Interviewer: The starting design is a 79-residue minibinder against cellulose biosynthesis protein BcsS from Rhodocyclales.

The target: MKKILNVTILSAAIAAFAAGNANADANAVYAGISAAEDSTFGYIGGIRAWNGDISKSGFLLRGKVLYGEYDYKTTAVPGGDVDGDAYHIELGIGYQWVNPSNRISLYGGVDHQNHDLSPNDTRNSTRGSTTGAAVQGEIETLGQPWYGGLIGKYSTANDTYWVRGRAGYKFGSVTVGPEAIGAGNNEYSETRYGLFLGFAATKSTAVSLSAGHRRADGDNDRKNQSGGYLGVDVSTTF

The starting design: KTEEEKEEEKENRLFIIPIIRPFLAFAKDYFDKDDGDDGEENFRAFVSVFRNALTAALALSGLDDDDNAEFIEAIFSDF

A model of the two together, with the target as the first chain:
């Protein structure tokens, strides 16, 4: 509930980022929000192709900022409830291979995270700021009537990982199918199972809508959580 | 763009509007499950992020501002 209160700040950042336009398709930007029973995260990111054409093989520069609020139950604090907020700042360099039937990308870089807890759960090892090394990989199908995609990230900052698989069928400009997500860090892990619906709003702009069920398992004193989730992602090239 | 390409984009936009609007309604019900004032406020924030992200993406793609504004209003009207 209280987990979305700072979304207006993210919206302003998206609008500010969008002010530069008119170049050929060297860049991709994306923004999204993921809401779940006990957590909400928003993000904005960008990718720039060194060769000036993001549709072709080549070196890429990547950045992402993520902010969110979450809560969990634990026996480690008086009252049993902890509210947290977190941000991640990611920066990386990578390469993509674009072939007629698929696209593969790999990135390496840095990831800075901050978690602020109230009350201060001193047993939670993610608390505070840390910077780590990060890798990210992606593979997705191109040019078929069906879609397959897999993306994975790992950061040594709090041993954070995020992996998503999608499969879908295309009809016209719309793709629909299942998705599964596994994510976590030193203090928790989660899985999500649901559906996504992706579509091209234009030749260069894509929207992804998702919904399903989320289960988060706490470590040690932290209680398990479950409920529904929703997601929206908007991306464009320019 | 040719007139044929402009017509195709308009037709595609009309096709996807009735896909997005039910999702917005579903999202409203999702946030309404929470008691108290936070549910409506959280839904409005969720919609605001989506609306602003889509608006910015369309502006970056170099498309006609009046058509984009019409498309955004068609999606988000009444939410």
């Amino acid at each position: 509930m209280k987990k979305i209160l700072n979304v207006t700040i993210l919206s302003a950042a998206i609008a500010a980022f969008a002010a530069g336009n008119a170049n050929a398709d060297a860049n991709a930007v994306y923004a999204g929000i993921s809401a779940a029973e006990d957590s909400t995260f928003g993000y904005i990111g960008g990718i720039r192709a060194w060769n000036g054409d993001i549709s072709k093989s080549g070196f890429l520069l990547r950045g992402k900022v993520l902010y969110g609020e979450y809560d969990y139950k634990t026996t480690a604090v008086p009252g049993g409830d902890v509210d947290g907020d977190a941000y991640h700042i990611e920066l990386g360099i990578g390469y993509q291979w674009v072939n007629p039937s698929n696209r593969i990308s790999l990135y390496g870089g840095v990831d800075h995270q901050n978690h602020d807890l109230s009350p201060n759960d001193t047993r939670n090892s993610t608390r505070g700021s840390t910077t780590g090394a990060a890798v990210q990989g992606e593979i997705e199908t191109l040019g078929q009537p069906w879609y397959g995609g897999l993306i994975g990230k790992y950061s040594t900052a709090n041993d954070t990982y995020w992996v998503r698989g999608r499969a879908g069928y295309k009809f016209g400009s719309v793709t629909v199918g299942p998705e599964a997500i596994g994510a976590g860090n030193n203090e928790y892990s989660e899985t999500r199972y649901g559906l996504f619906l992706g579509f091209a709003a234009t030749k260069s702009t894509a929207v992804s809508l998702s919904a399903g069920h989320r289960r988060a398992d706490g470590d040690n004193d932290r209680k398990n959580q479950s409920g529904g989730y929703l997601g929206v992602d908007v991306s464009t090239t320019f | 763009k040719t007139e044929e390409e402009k017509e195709e984009e308009k037709e595609n936009r009309l096709f996807i509007i009735p896909i997005i609007r039910p999702f917005l309604a579903f999202a409203k019900d999702y946030f309404d499950k929470d008691d108290g004032d936070d549910g409506e406020e959280n839904f409005r924030a969720f919609v605001s992020v989506f609306r602003n992200a889509l608006t910015a993406a369309l502006a970056l793609s170099g498309l006609d501002d009046d058509d984009n504004a019409e498309f955004i209003e068609a999606i988000f009207s009444d939410f």

How does it sit?

Designer: All structures and binding effects here are computed predictions rather than measurements. Binder helices 1 and 2 lie across largely hydrophobic target strands. The binder's F23, F46 and F50 gather around target V232, while helix 2 also meets the target's N-terminal region.

Interviewer: What does E5F/L58E do?

Designer: Predicted binding is about unchanged. In helix 1, F5 trades a salt bridge with target K203 for packing against it. In helix 2, E58 only grazes target T202 and T205, as leucine does.

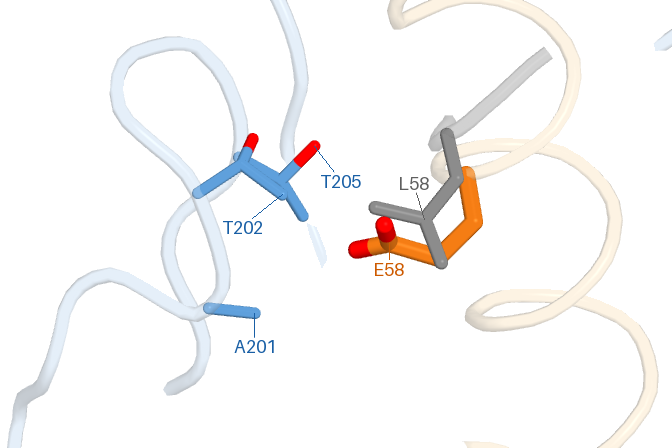
L58E beside target A201, T202 and T205, with the old side chain gray, the new one orange and target residues blue. Here and below, any dashes link polar atoms that lie close in one sampled model; a bond that most other predictions lack is treated as absent in the text.

Interviewer: And F26H/F46Y?

Designer: That variant is expected to be a weaker binder. The pose changes: both positions leave target L230, H26 for Y193 and Y46 for G228 and Y229. More polar rings may suit that leucine less well.

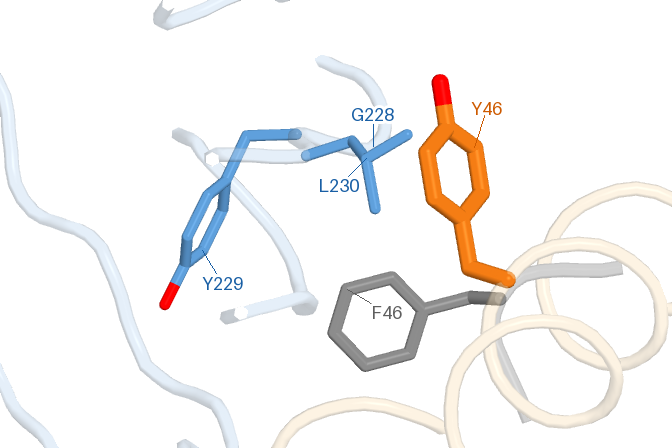
F46Y near target G228, Y229 and L230, with the old binder overlaid on the new pose.

Interviewer: What about I20L/L54F?

Designer: Weaker binding is predicted. L20 adds target L209, and F54 settles against target A201, V207 and V234. However, binder F50 loses L209 and binder N12 loses its hydrogen bond to target S173, so the new packing may displace useful contacts.

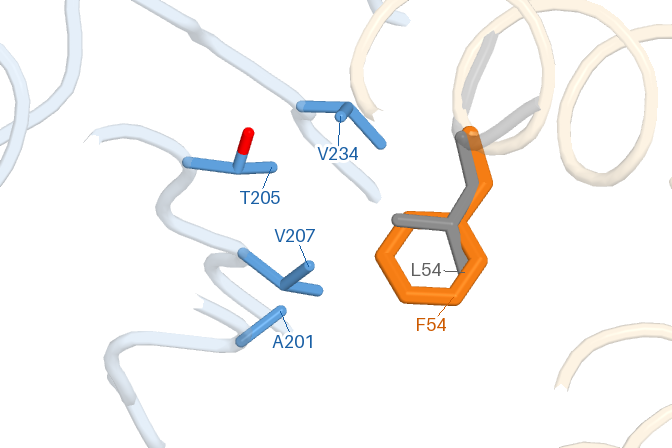
L54F among target A201, T205, V207 and V234.

Interviewer: How does A53D/L54E fare?

Designer: It is expected to be a far weaker binder, with no reliable placement. The original A53 rests on target I14 and V234, with L54 close to V207. Burying carboxylates there would probably be costly.

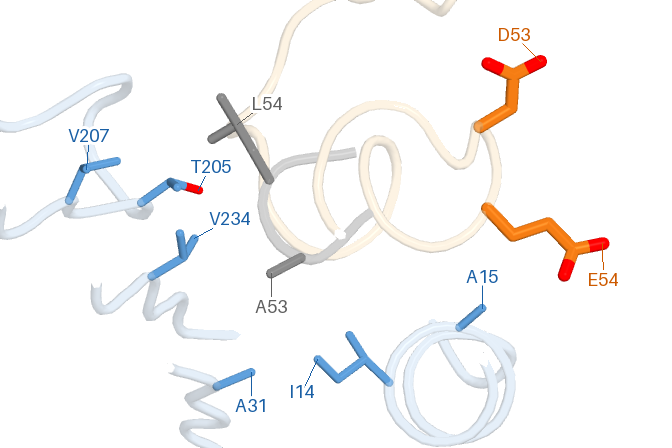
A53D/L54E overlaid on the earlier pose, near target I14, V207 and V234.

Interviewer: What happens with D38V/N42F/A59K?

Designer: Predicted binding falls sharply. These helix 2 positions start with little or no contact, and only F42 gains a partner, target A36. The damage may be indirect: binder F23 and F26 lose packing, and binder Y30 loses its hydrogen bond to target E37.

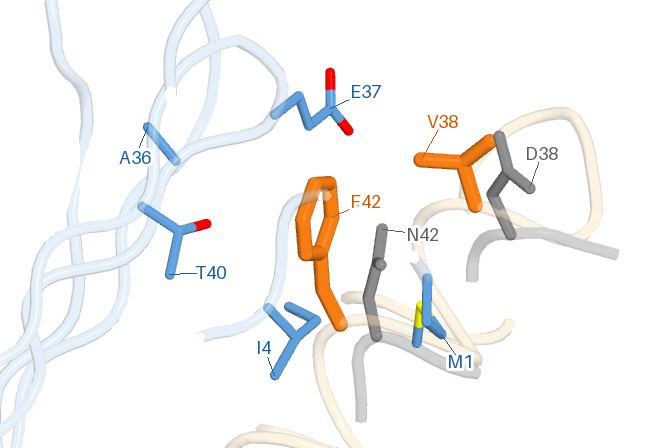
N42F and D38V near target M1, I4 and A36, with the old binder overlaid on the new pose.

Interviewer: And F46R/A57S/L63K?

Designer: A far weaker binder is expected, and no dependable pose emerges. The original F46 sits among target I33, A35, L230 and V232, an unlikely home for arginine's charge. A57 and L63 also touch the target, at T236 and T202, so blame cannot be assigned singly.

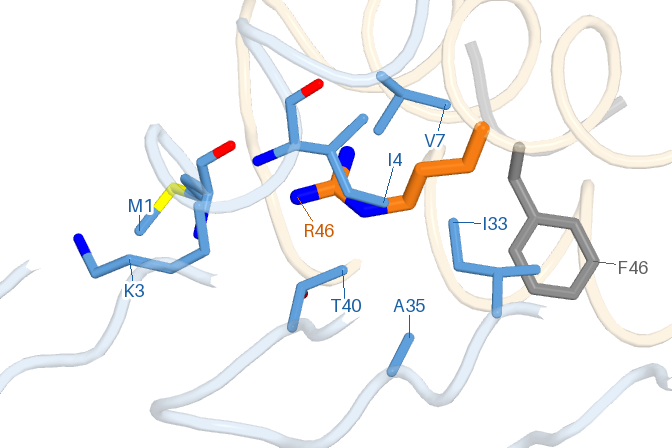
F46R overlaid on the earlier pose, near target V7, I33 and A35.

Interviewer: What comes of F15T/V49I/N52T?

Designer: Binding is predicted to be much weaker. I49 adds target L5 and L10, and T52 retains target S11. But the small T15 scarcely reaches target V174, and binder F31 loses target A35. That lost aromatic coverage may outweigh the gains.

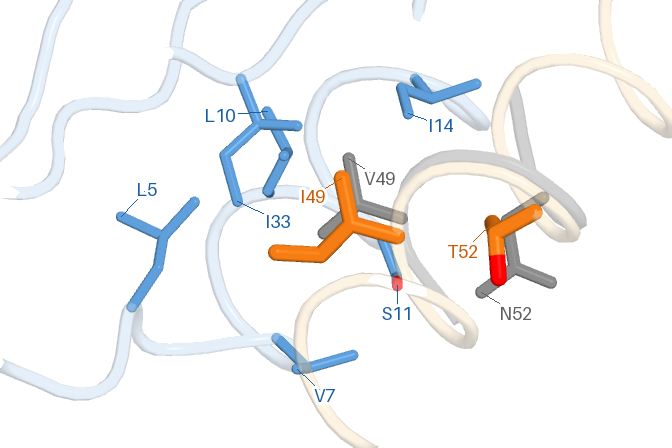
V49I and N52T beside target L5, V7, L10, S11 and I33.

Interviewer: How about Y30F/D34S?

Designer: It is expected to bind about equally well. At the end of helix 1, F30 gives up hydrogen bonds to the target backbone at E37 and G228 but packs more broadly, while S34 removes a negative charge near E37. These effects may cancel. The starting design remains the running best.

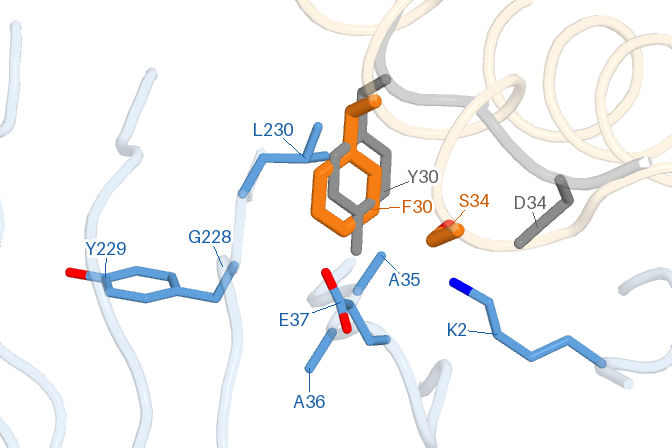
Y30F and D34S near target A36, E37, G228 and L230.

Interviewer: And D38Y/A45Y?

Designer: The prediction is a weaker binder. Where the original residues make only glancing contact, Y38 meets target M1 and Y45 meets target L5 and I33. These added contacts do not explain the decline.

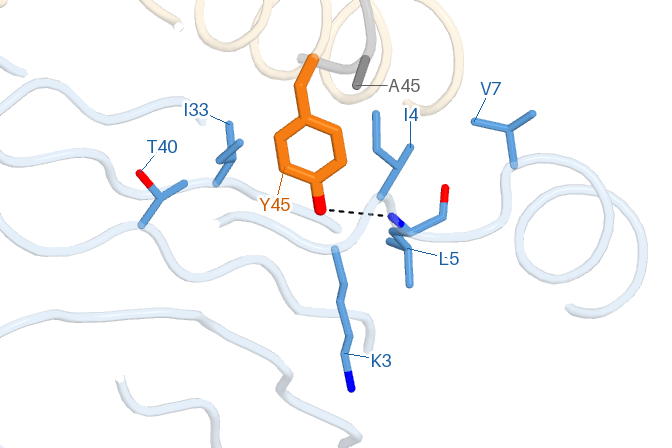
A45Y beside target L5, V7 and I33.

Interviewer: What does I17T/A53M/L63D do?

Designer: This variant is expected to be a stronger binder, and becomes the running best. M53 keeps alanine's contacts with target I14 and V234 and extends to A31 and G32, plausibly filling space with its flexible, nonpolar chain. T17 stays off the interface, and loop residue D63 loosens from target T202. Binder I19 and I20 also gain packing, so no single mutation earns the credit.

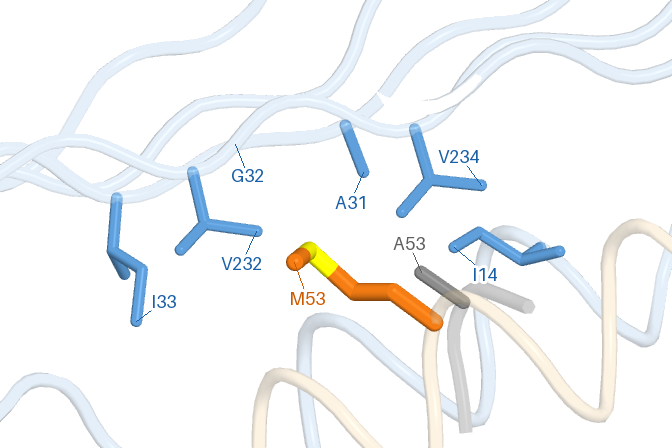
A53M among target I14, A31, G32 and V234.

Interviewer: From there, what about N52D/L60P/F71K?

Designer: Far weaker binding is expected, without a trustworthy pose. Proline probably disrupts helix 2 where L60 meets target A18, T236 and F238. The other mutations put charges at positions facing target S11 and A201.

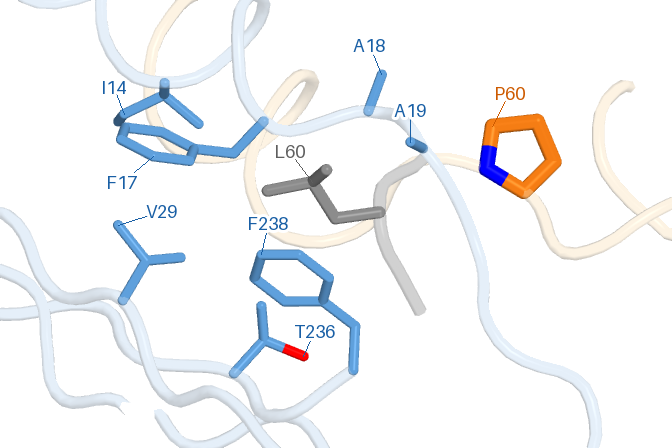
L60P overlaid on the earlier pose, near target A18, T236 and F238.

Interviewer: And D35S/M53L?

Designer: It is predicted to bind more weakly than the running best. Position 35 has no lasting contact either way, while L53 loses target G32 and gains L10. Branched leucine may fit less comfortably, though the pairing leaves that uncertain.

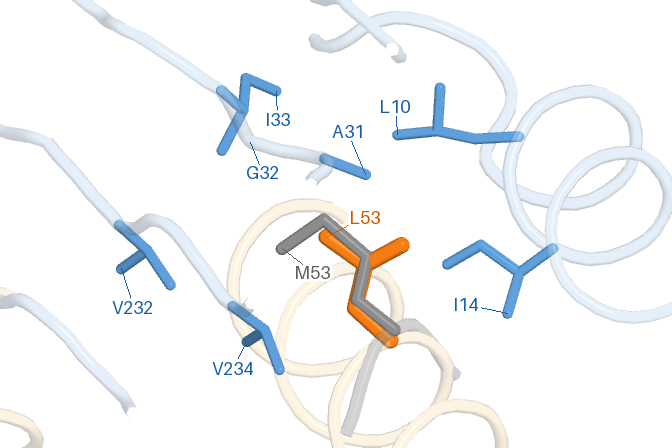
M53L among target L10, I14, A31, G32 and V234.

Interviewer: How does I16L/F31T/A57I turn out?

Designer: A much weaker binder is expected. L16 loses target A201, T31 loses target I4, and I57 moves from target T236 to T205 and V234. The pose shifts and the packing recently gained by binder I19 and I20 disappears, suggesting that helix 1 sits less well despite new hydrogen bonds.

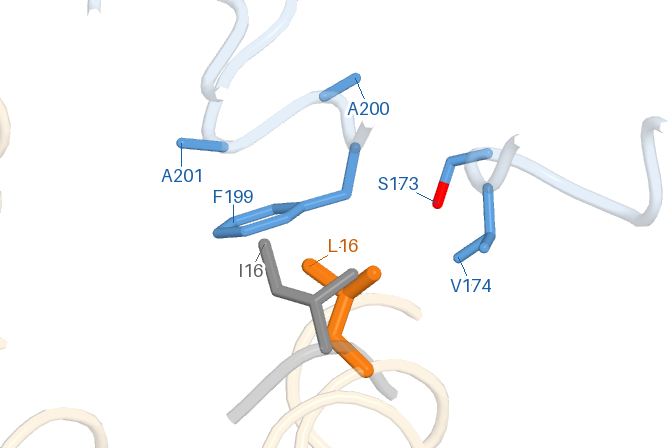
I16L beside target F199, A200 and A201.

Interviewer: What about I19F/F23Y?

Designer: A stronger binder is expected, and both helix 1 mutations are carried forward. F19 keeps target F199 and adds F171 and V174, forming an aromatic cluster. Y23 preserves the ring's packing on target L209, L230 and V232 while hydrogen bonding to the backbone of S210 and G231, which plausibly pays for burying its hydroxyl. Binder N12 gains hydrogen bonds too. Either mutation, or both, could be responsible.

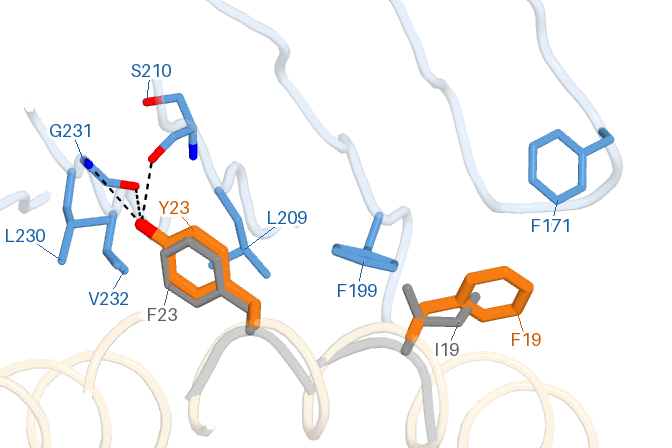
F23Y and I19F with target F171, F199, S210 and G231.

Interviewer: And R13Q/M53S?

Designer: Expected binding is about level with the running best, which stays. Position 13 remains marginal. S53 keeps only target V234, but binder N42, F46 and N52 gain contacts that may compensate. Methionine therefore looks dispensable in this setting.

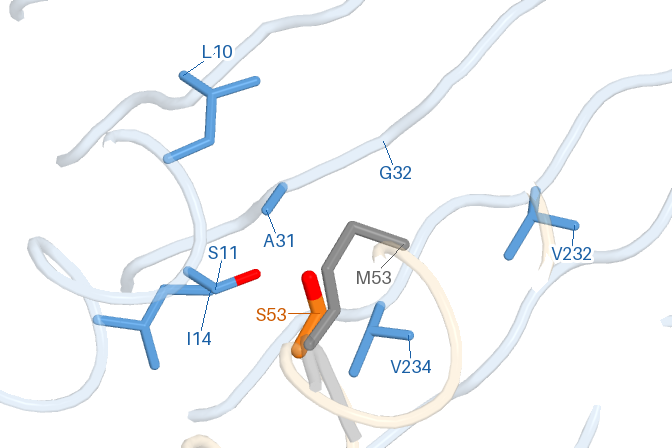
M53S near target A31, G32, V232 and V234.

Interviewer: What happens with A27E/S61G/F71L?

Designer: It is expected to be a far weaker binder, with no convincing pose. E27 would bring charge near target L230, glycine may loosen helix 2, and L71 removes a helix 3 ring that rests on target A201. Any of these could contribute.

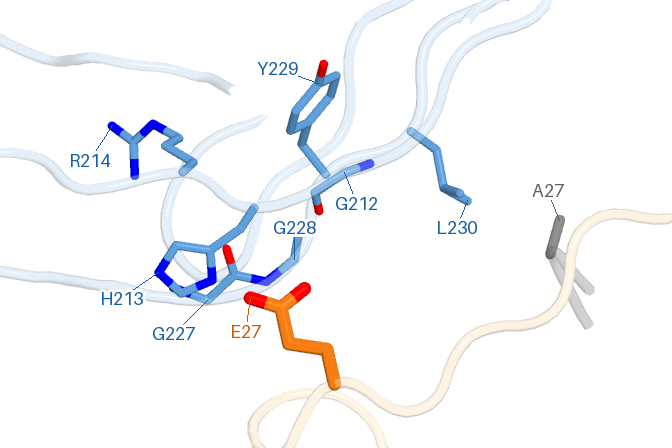
A27E overlaid on the earlier pose, near target G228, Y229 and L230.

Interviewer: How about Y30F/V49S/A57F?

Designer: Little change in binding is predicted, so these mutations are not kept. F30 again exchanges hydrogen bonds for packing. S49 loses target V7 but hydrogen bonds to the backbone of L5, and F57 spreads beyond target T236 toward V29 and A31. Gains and losses may balance.

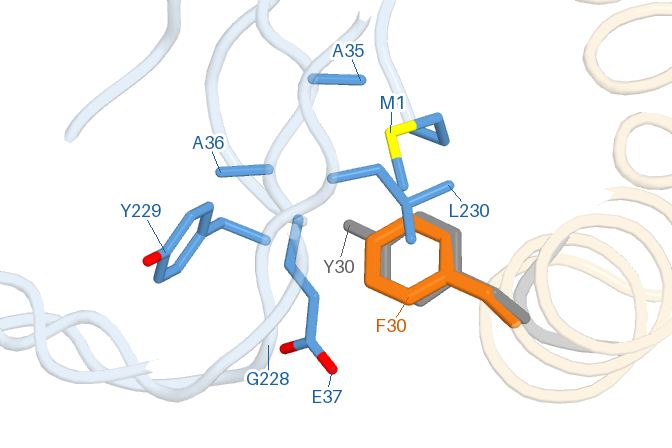
Y30F beside target A36, E37, G228, Y229 and L230.

Interviewer: And E9M/I16L?

Designer: This variant is expected to be a weaker binder. M9 loses glutamate's contact with target T202, and L16 again loses target A201. The binder's E5 salt bridge and N12 hydrogen bond to A201 also vanish, suggesting a looser hold on that target loop.

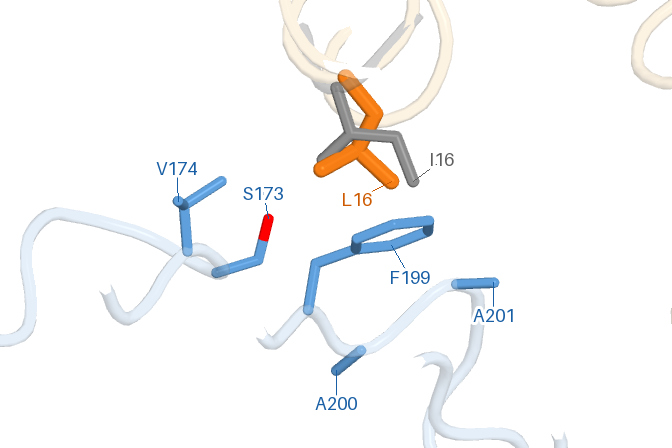
I16L near target V174, F199 and A201.

Interviewer: Which design is best overall?

Designer: The one carrying I17T/I19F/F23Y/A53M/L63D. It is expected to be a far stronger binder than the start, and its interface is modelled with confidence.

Its sequence: KTEEEKEEEKENRLFITPFIRPYLAFAKDYFDKDDGDDGEENFRAFVSVFRNMLTAALALSGDDDDDNAEFIEAIFSDF

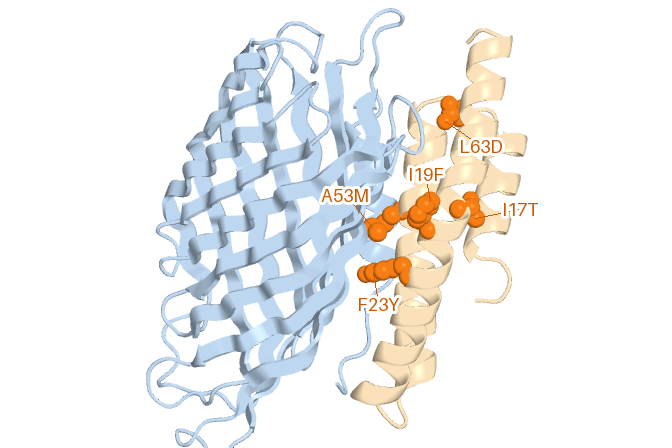
The final complex, with the target pale blue, the binder pale orange and side chains that differ from the start as orange spheres.

Interviewer: What does this target want from a binder?

Designer: The predictions favor a hydrophobic face against the target's strands, with polar groups placed where they find partners. On binder helix 1, that means phenylalanine at 19 beside target F171 and F199, tyrosine at 23 reaching the strand backbone, and isoleucine at 16 and 20, with the rings at 15, 26 and 31 retained. Position 30 accepts tyrosine or phenylalanine. On helix 2, F46 and F50 cover the patch around target V232, and methionine suits 53, though serine can be tolerated.

The predictions disfavor charges at binder positions 27, 46, 53 and 54, proline or glycine within helix 2, and extra bulk that displaces existing contacts. Because the mutations come in groups, each of these preferences is an inference.